Nanobody variants against a bacterial Knr4/Smi1-like domain-containing protein

Target sequence, possibly one domain of the protein: MDNFWGENFYNHPELTDEMLEVAEKKLGVKLPAEYVELLKQQNGGYTTNFVFPTDQENSWAEDHVPLNELFGIVTDEAVETAQNILDTEYMTEEWGLPERQVLLSGAGHWWITLDYRNGGEPTVRWLDVESDETFELASSFKAFMSRLVAESEFEQF

Starting nanobody: QWQLVESGGGLVQAGGSLRLSCTASGFTISSFPNGWYRQTAGNEREWVAFIVLEKFKGYADSVKGRFTISRDNAKNTVYLQMNSLKPEDTAVYYCATSRSVGIHSARSVDYWGQGTPVTVSS

Structure prediction before any mutation:
């Protein structure tokens, strides 16, 4: 996907193999290869604003959900950032989220996650705890990325 | 329904301080990203600060070290403490709330307050 990354606002360091190993051990998962490749380009941040089209009306919109940021992997405590998948445990407790998620994007009451509850490769899921709403967006991170549409090109109703 | 009401603007001498307040009604302010923007005549609204995900704060380079965003959840209120004010800080200041964490871009703002003018004289 051309032109995916926007600003590295929190100045995340480049992703190293050591950081990835730490993250996978702490989260207890294997992260999708396509997600890791994306983070090797830029270790999280804001995107150039995308939507994921949905067949379901949802708490965000009738026909889509947003992807305006994608969290990275930051192991250095000196980097203060809101965009770190390693905050998954903290945010899960704070917002009452289900187990076995890795939080990829979100604003508190809504989240886009990797869902590891079924074993194997994770699916990508929408969660909104204010409306008690959840559904699968895509069967894999690769499938999720392939269906993103630039917000500027998406039909508005 | 959702309302954001700013207060605390006014005239202040360079080097002085002001504290802006933004009180939300119709929703719980802590459930959403909150921010401050400012606008001078003939220009687009410029992002100033945000507070997101309870504990994370960000500031525009032009105000970093001088301005502090904070929140009092019991009062449903967000503050902007502005210290060491300069004439170039003169603007109308807007409180902003978004359903998204991308609140440092005006296009992602869902709700604006009415604005409170700040004038910094030399």

The site on the target combined a helical patch (D87, Y90, M91, E94, W95), strand residues including W110 and W111, and several loops. The nanobody's CDR1 lay against target A107 and H109, while CDR2 reached the helical patch, W111, T81 and A82. CDR3 spanned target W60, W110, E69, Y46 and E7, and binder W47, F50 and H104 gathered around target F9. Numbering is sequential along each chain and follows no antibody scheme. All structures and outcomes here came from prediction, and none was measured.

The variant F32->Y/F56->G ranked better than the start. In CDR1, Y32 kept the ring contact with target H109 and added packing and a hydrogen bond to target E130, whose carboxylate suits a tyrosine hydroxyl. In CDR2, F56 had rested on target T81 and A82, which glycine only grazed. Binder S31 gained a backbone hydrogen bond with target H109, although binder H104 lost its bond to target E7. Neither mutation could be credited alone, and both were carried forward.

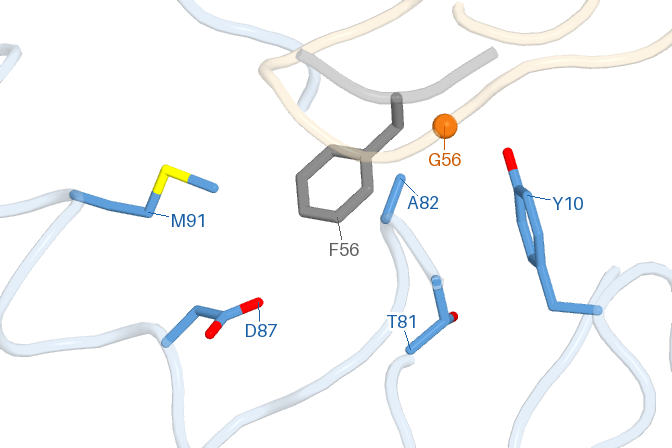
F56->G beside target Y10, T81 and A82, with the old side chain in gray, the new residue in orange and the target's residues in blue. Dashes in these pictures mark polar contacts in a single prediction; some don't hold up in repeat predictions, and the text doesn't count them.

L53->A ranked far worse than the best design so far. This CDR2 leucine had nestled among target A82, M91, W95, A107 and W111, and with alanine the nanobody could not be placed reliably. A lone methyl group was probably too small for that hydrophobic pocket.

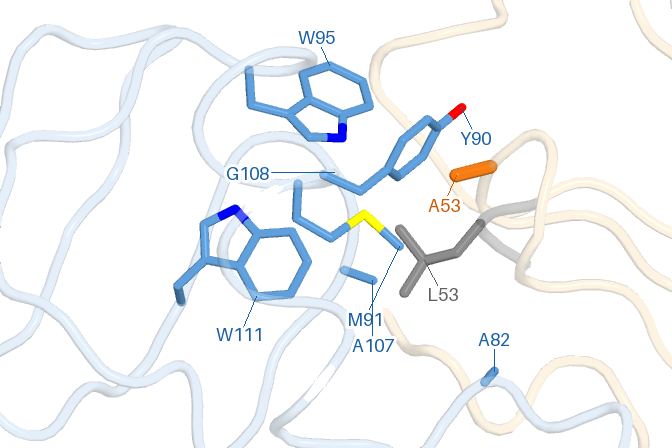
L53->A among target M91, W95, A107 and W111.

With K55->L, the modelled interaction got much weaker. The CDR2 lysine had touched target T81 and formed a salt bridge with D87. Leucine lay against target D87, Y90 and M91, but those contacts apparently could not replace the charge pair. In CDR1, S31 also lost its backbone bond to target H109, and Y32 its packing on target E130.

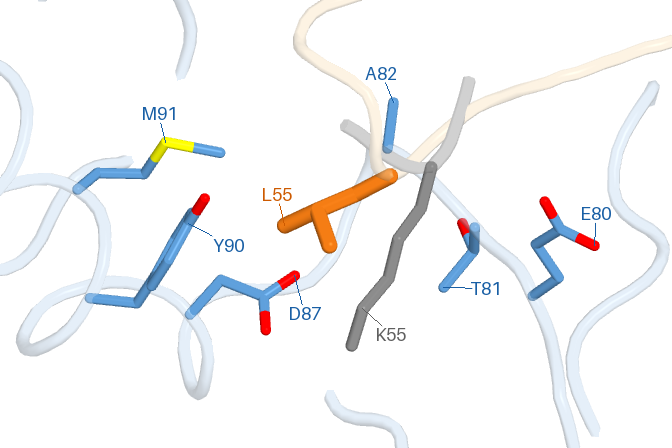
K55->L near target T81, D87, Y90 and M91.

S30->G/G56->R was predicted to diminish binding sharply, and gave no dependable complex. Binder S30 in CDR1 had only brushed target W95, and G56 had sat lightly by target Y10, T81 and A82. Arginine may have crowded those loops, or glycine may have loosened CDR1.

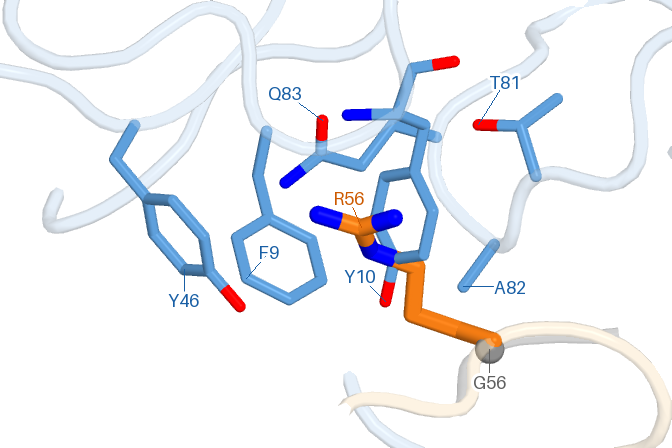
G56->R, laid onto the earlier design's pose, near target Y10, T81 and A82.

L53->H ranked worse. Histidine touched target Y90 and M91 but gave up the leucine's contacts with A82, W95, A107 and W111, suggesting that a polar ring fitted the pocket less well. Binder S31 found a hydrogen bond to target E130 while losing its backbone bond to H109.

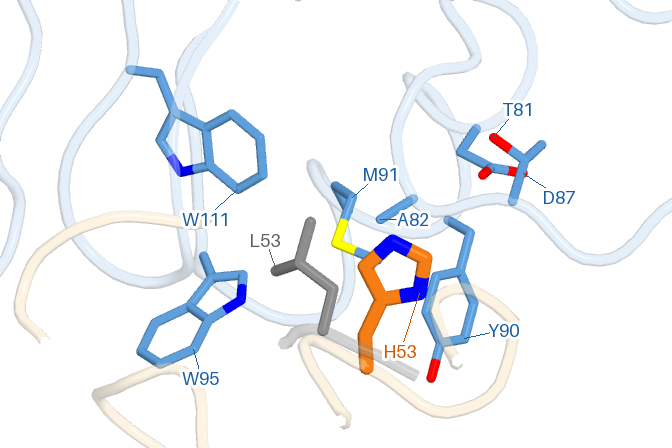
L53->H with target Y90, M91, W95 and W111.

L53->N/G56->R ranked much worse, with no reliable placement on the target. It put an amide where leucine had met the hydrophobic pocket and a long, charged side chain beside target T81 and A82. Either mutation could have disrupted CDR2's fit.

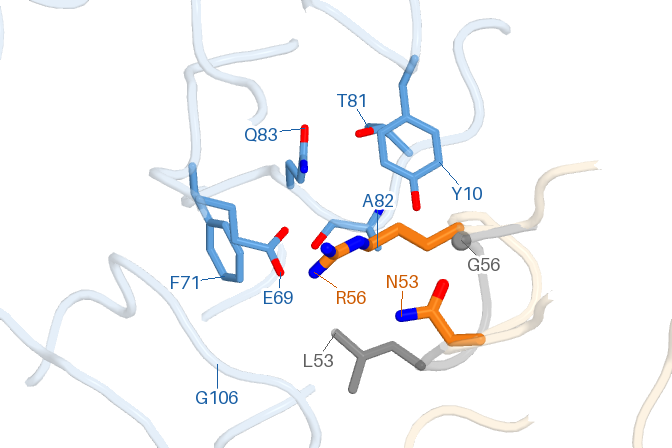
L53->N/G56->R, laid onto the earlier design's pose, near target Y10, E69, T81 and A82.

S100->D/S105->N, both in CDR3, was predicted to boost binding greatly. S100 had scarcely reached target W60 and N68, whereas aspartate packed against both and hydrogen-bonded to N68, whose amide is a natural donor for a carboxylate. New backbone hydrogen bonds also linked binder K55 to target T81 and binder R99 to target H109. Position 105 made no lasting contact before or after, so D100 was the likelier cause, though this variant did not isolate it. Both mutations were kept.

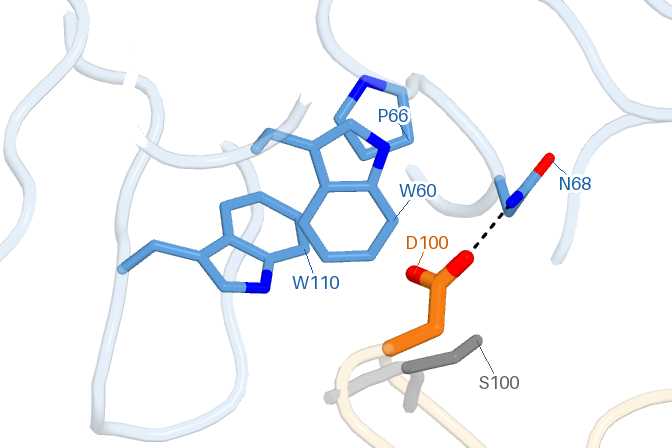
S100->D beside target W60, P66, N68 and W110.

S31->L/V101->R ranked far worse than that new best design, and its position on the target was uncertain. Binder S31 had fitted against target G108 and H109 and hydrogen-bonded to W95, while V101 in CDR3 had been surrounded by target Y46, N68, E69, G106 and W110. One or both replacements may have been too bulky, even with the acidic E69 available to arginine.

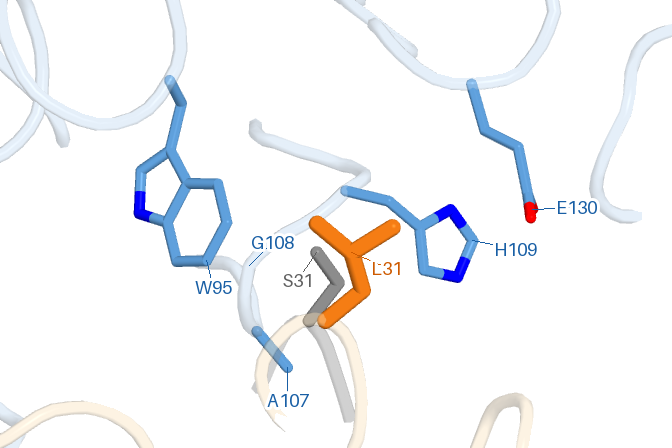
S31->L near target W95, G108, H109 and E130.

With S108->A, the modelled interaction got stronger. Neither serine nor alanine at this CDR3 position touched the target consistently, so the contacts did not explain the gain, though an effect on loop shape was possible. A108 joined the best design so far.

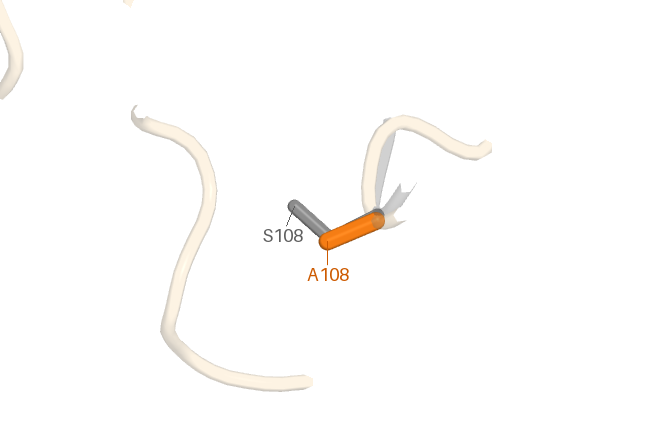
S108->A, with no target residue close enough to be drawn.

G56->A ranked far worse. Alanine pressed on target A82, which glycine had only skimmed, while binder S31 lost its packing and backbone bond with target H109 and Y32 lost its packing on target E130. One added methyl may have shifted how the nanobody sat, or CDR2 may have favored a backbone shape that glycine adopts more easily.

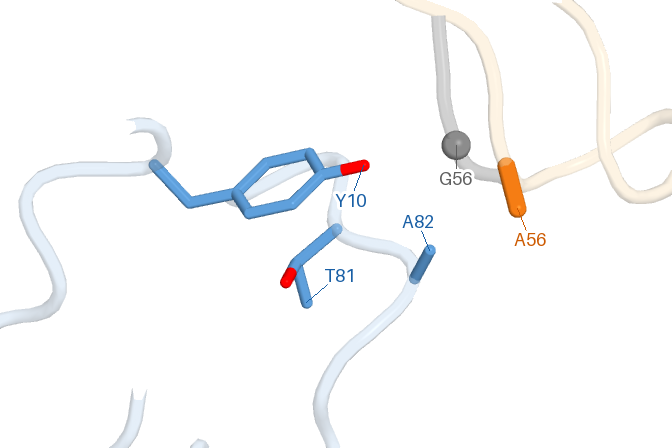
G56->A beside target Y10, T81 and A82.

D100->N/H104->P was predicted to diminish binding severely, leaving no trustworthy model of the complex. Binder D100 had engaged target W60 and N68, and H104 had hydrogen-bonded to target E7 while lying against F9 and Y46. Asparagine removed a charge, and proline replaced the aromatic ring with one that restricts the backbone. Their effects on CDR3 could not be separated.

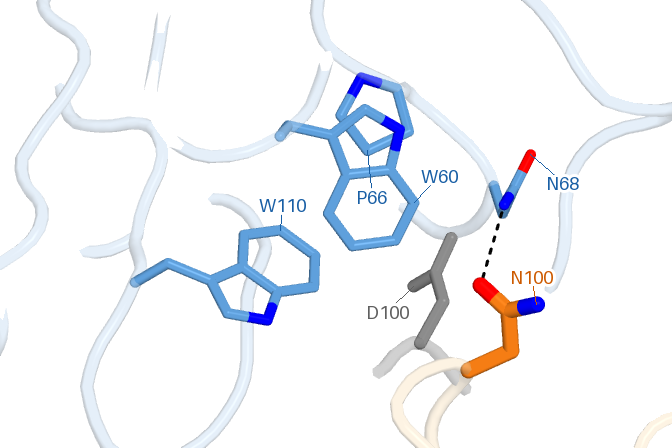
D100->N near target W60 and N68.

E54->V/H104->K also ranked far worse and could not be placed with confidence. Valine removed a possible repulsion between binder E54 and target E94, but also the side chain that had packed and hydrogen-bonded with target Y90. Lysine at binder position 104 might have paired with target E7, yet offered no flat ring for F9 and Y46. Either loss could have mattered.

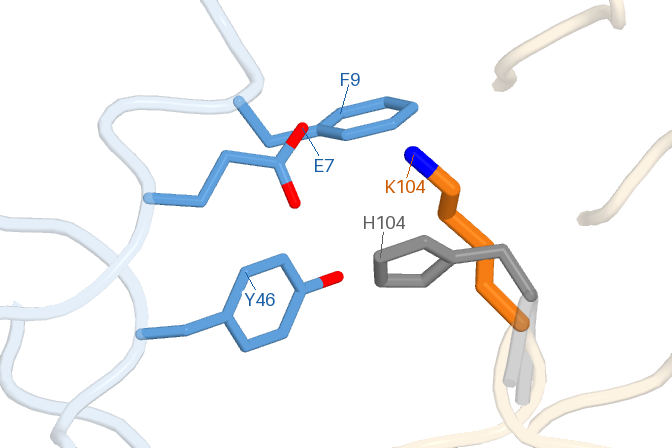
H104->K, laid onto the earlier design's pose, near target E7, F9 and Y46.

G56->T/V101->M weakened the modelled interaction. Threonine settled against target Y10, T81 and A82. Methionine traded the valine's packing on target Y46 and N68 for F71, A82 and A107, keeping E69 and making a backbone hydrogen bond to Y46. However, CDR1 lost contacts with target H109 and E130, and binder D100 came close to the like-charged target E69, which may have outweighed the added packing.

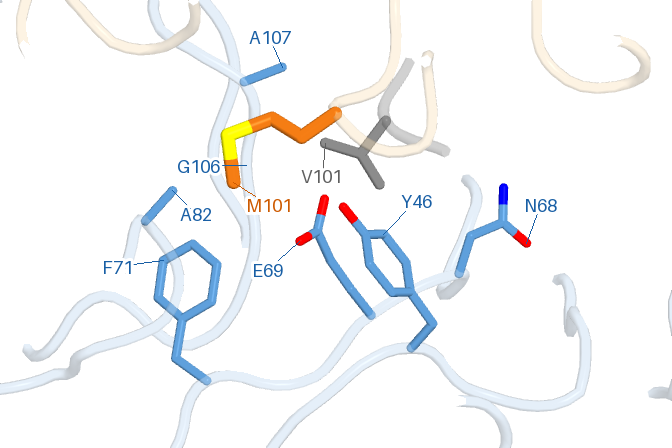
V101->M among target Y46, N68, E69, F71 and A107.

L53->D ranked much worse. Leucine had packed against target M91, A107 and W111, but aspartate hardly reached A82 and M91, consistent with the cost of burying a charge among nonpolar groups. CDR1 again lost its S31 contacts with target H109.

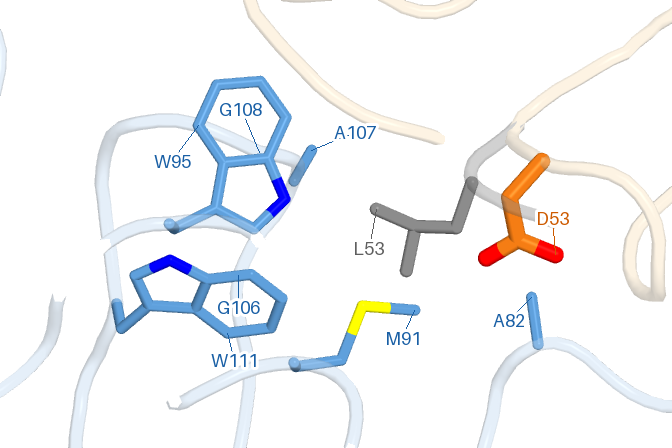
L53->D near target A82, M91, A107 and W111.

L53->N/V101->S was predicted to diminish binding. Asparagine made only glancing contact with target A82 and M91. Serine hydrogen-bonded to target E69 and, through the backbone, to Y46, but lacked the valine's packing. The new polar contacts apparently did not make up for losing two hydrophobic side chains and part of CDR1's hold on target H109 and E130.

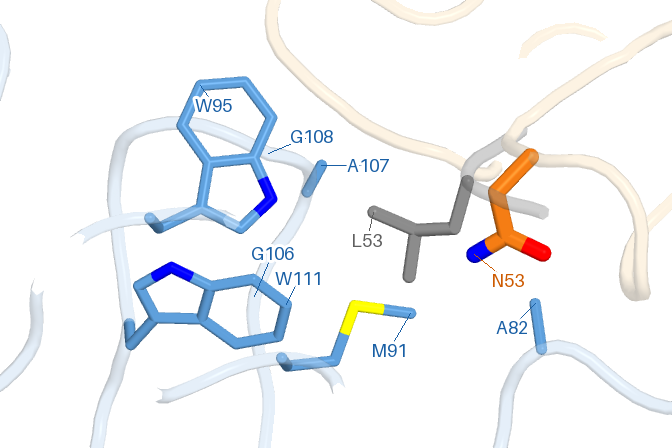
L53->N, from the variant with V101->S, near target A82, M91 and W111.

L53->N/V101->G likewise ranked worse. Asparagine retained only target M91 of the leucine's partners, and glycine offered just a backbone hydrogen bond to target Y46. As with serine at 101, binder D100 approached target E69 and CDR1 contacts fell away. Lost packing was again a plausible cause, with each mutation's share unknown.

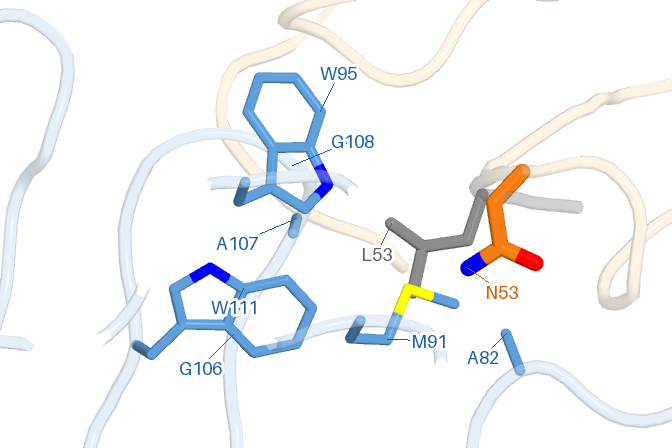
L53->N, from the variant with V101->G, near target M91, A107 and W111.

With V52->I/D100->R, the modelled interaction got far weaker. In CDR2, isoleucine firmed up the valine's faint contact with target A107. Arginine stayed against target W60 but lost the aspartate's hydrogen bond to N68. Binder R99 also lost its backbone bond to target H109, and binder F50 its contact with target Y10. The charge reversal was a likely contributor, though the larger isoleucine could not be excluded.

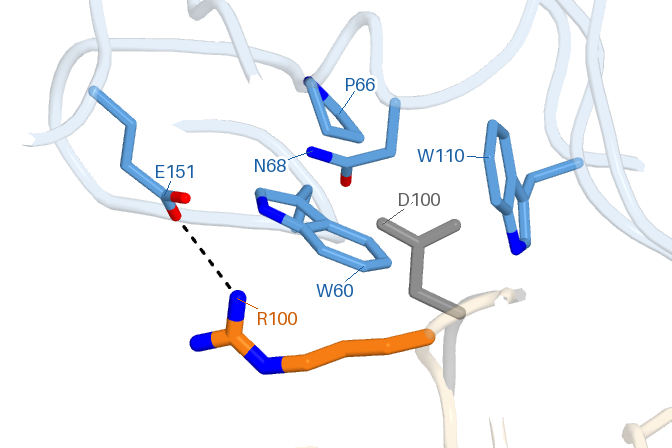
D100->R near target W60, N68, W110 and E151.

The best design overall carried F32->Y/F56->G/S100->D/S105->N/S108->A. It ranked far better than the start, and its interface was predicted with confidence.

Final nanobody: QWQLVESGGGLVQAGGSLRLSCTASGFTISSYPNGWYRQTAGNEREWVAFIVLEKGKGYADSVKGRFTISRDNAKNTVYLQMNSLKPEDTAVYYCATSRDVGIHNARAVDYWGQGTPVTVSS

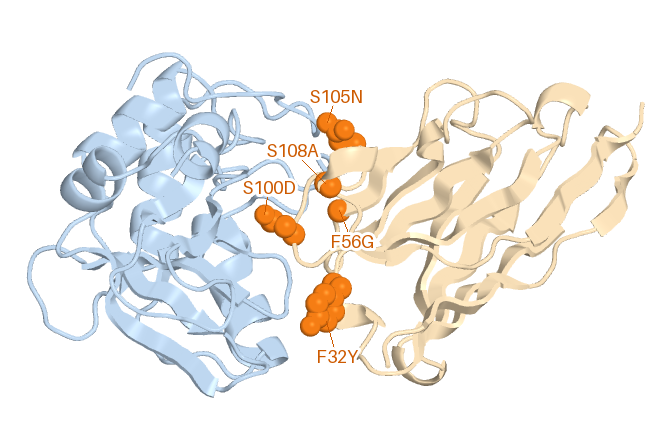
The whole final complex, with the target in pale blue, the binder in pale orange and the side chains that differ from the start as orange spheres.

Against this target, the predictions favored a CDR2 with leucine at 53 for the pocket formed by target M91, A107 and W111, lysine at 55 for target D87, and glycine at 56 beside target T81 and A82. Single mutations supported each of these choices, as well as alanine at binder position 108, away from the interface.

With evidence only from paired mutations, they also favored a small serine at binder position 31 against target H109, tyrosine at 32 for target E130, aspartate at 100 for target W60 and N68, a compact valine at 101 between target Y46, N68 and E69, and histidine at 104 for target E7, F9 and Y46.

The binder changes to avoid were a small, polar or charged residue at 53, loss of the positive charge at 55, any of the tested side chains at 56 and, less certainly, arginine at 100 or 101. Several lower-ranked variants gained local packing while losing the backbone bond between binder S31 and target H109, so the predictions favored keeping CDR1 seated over adding contacts elsewhere.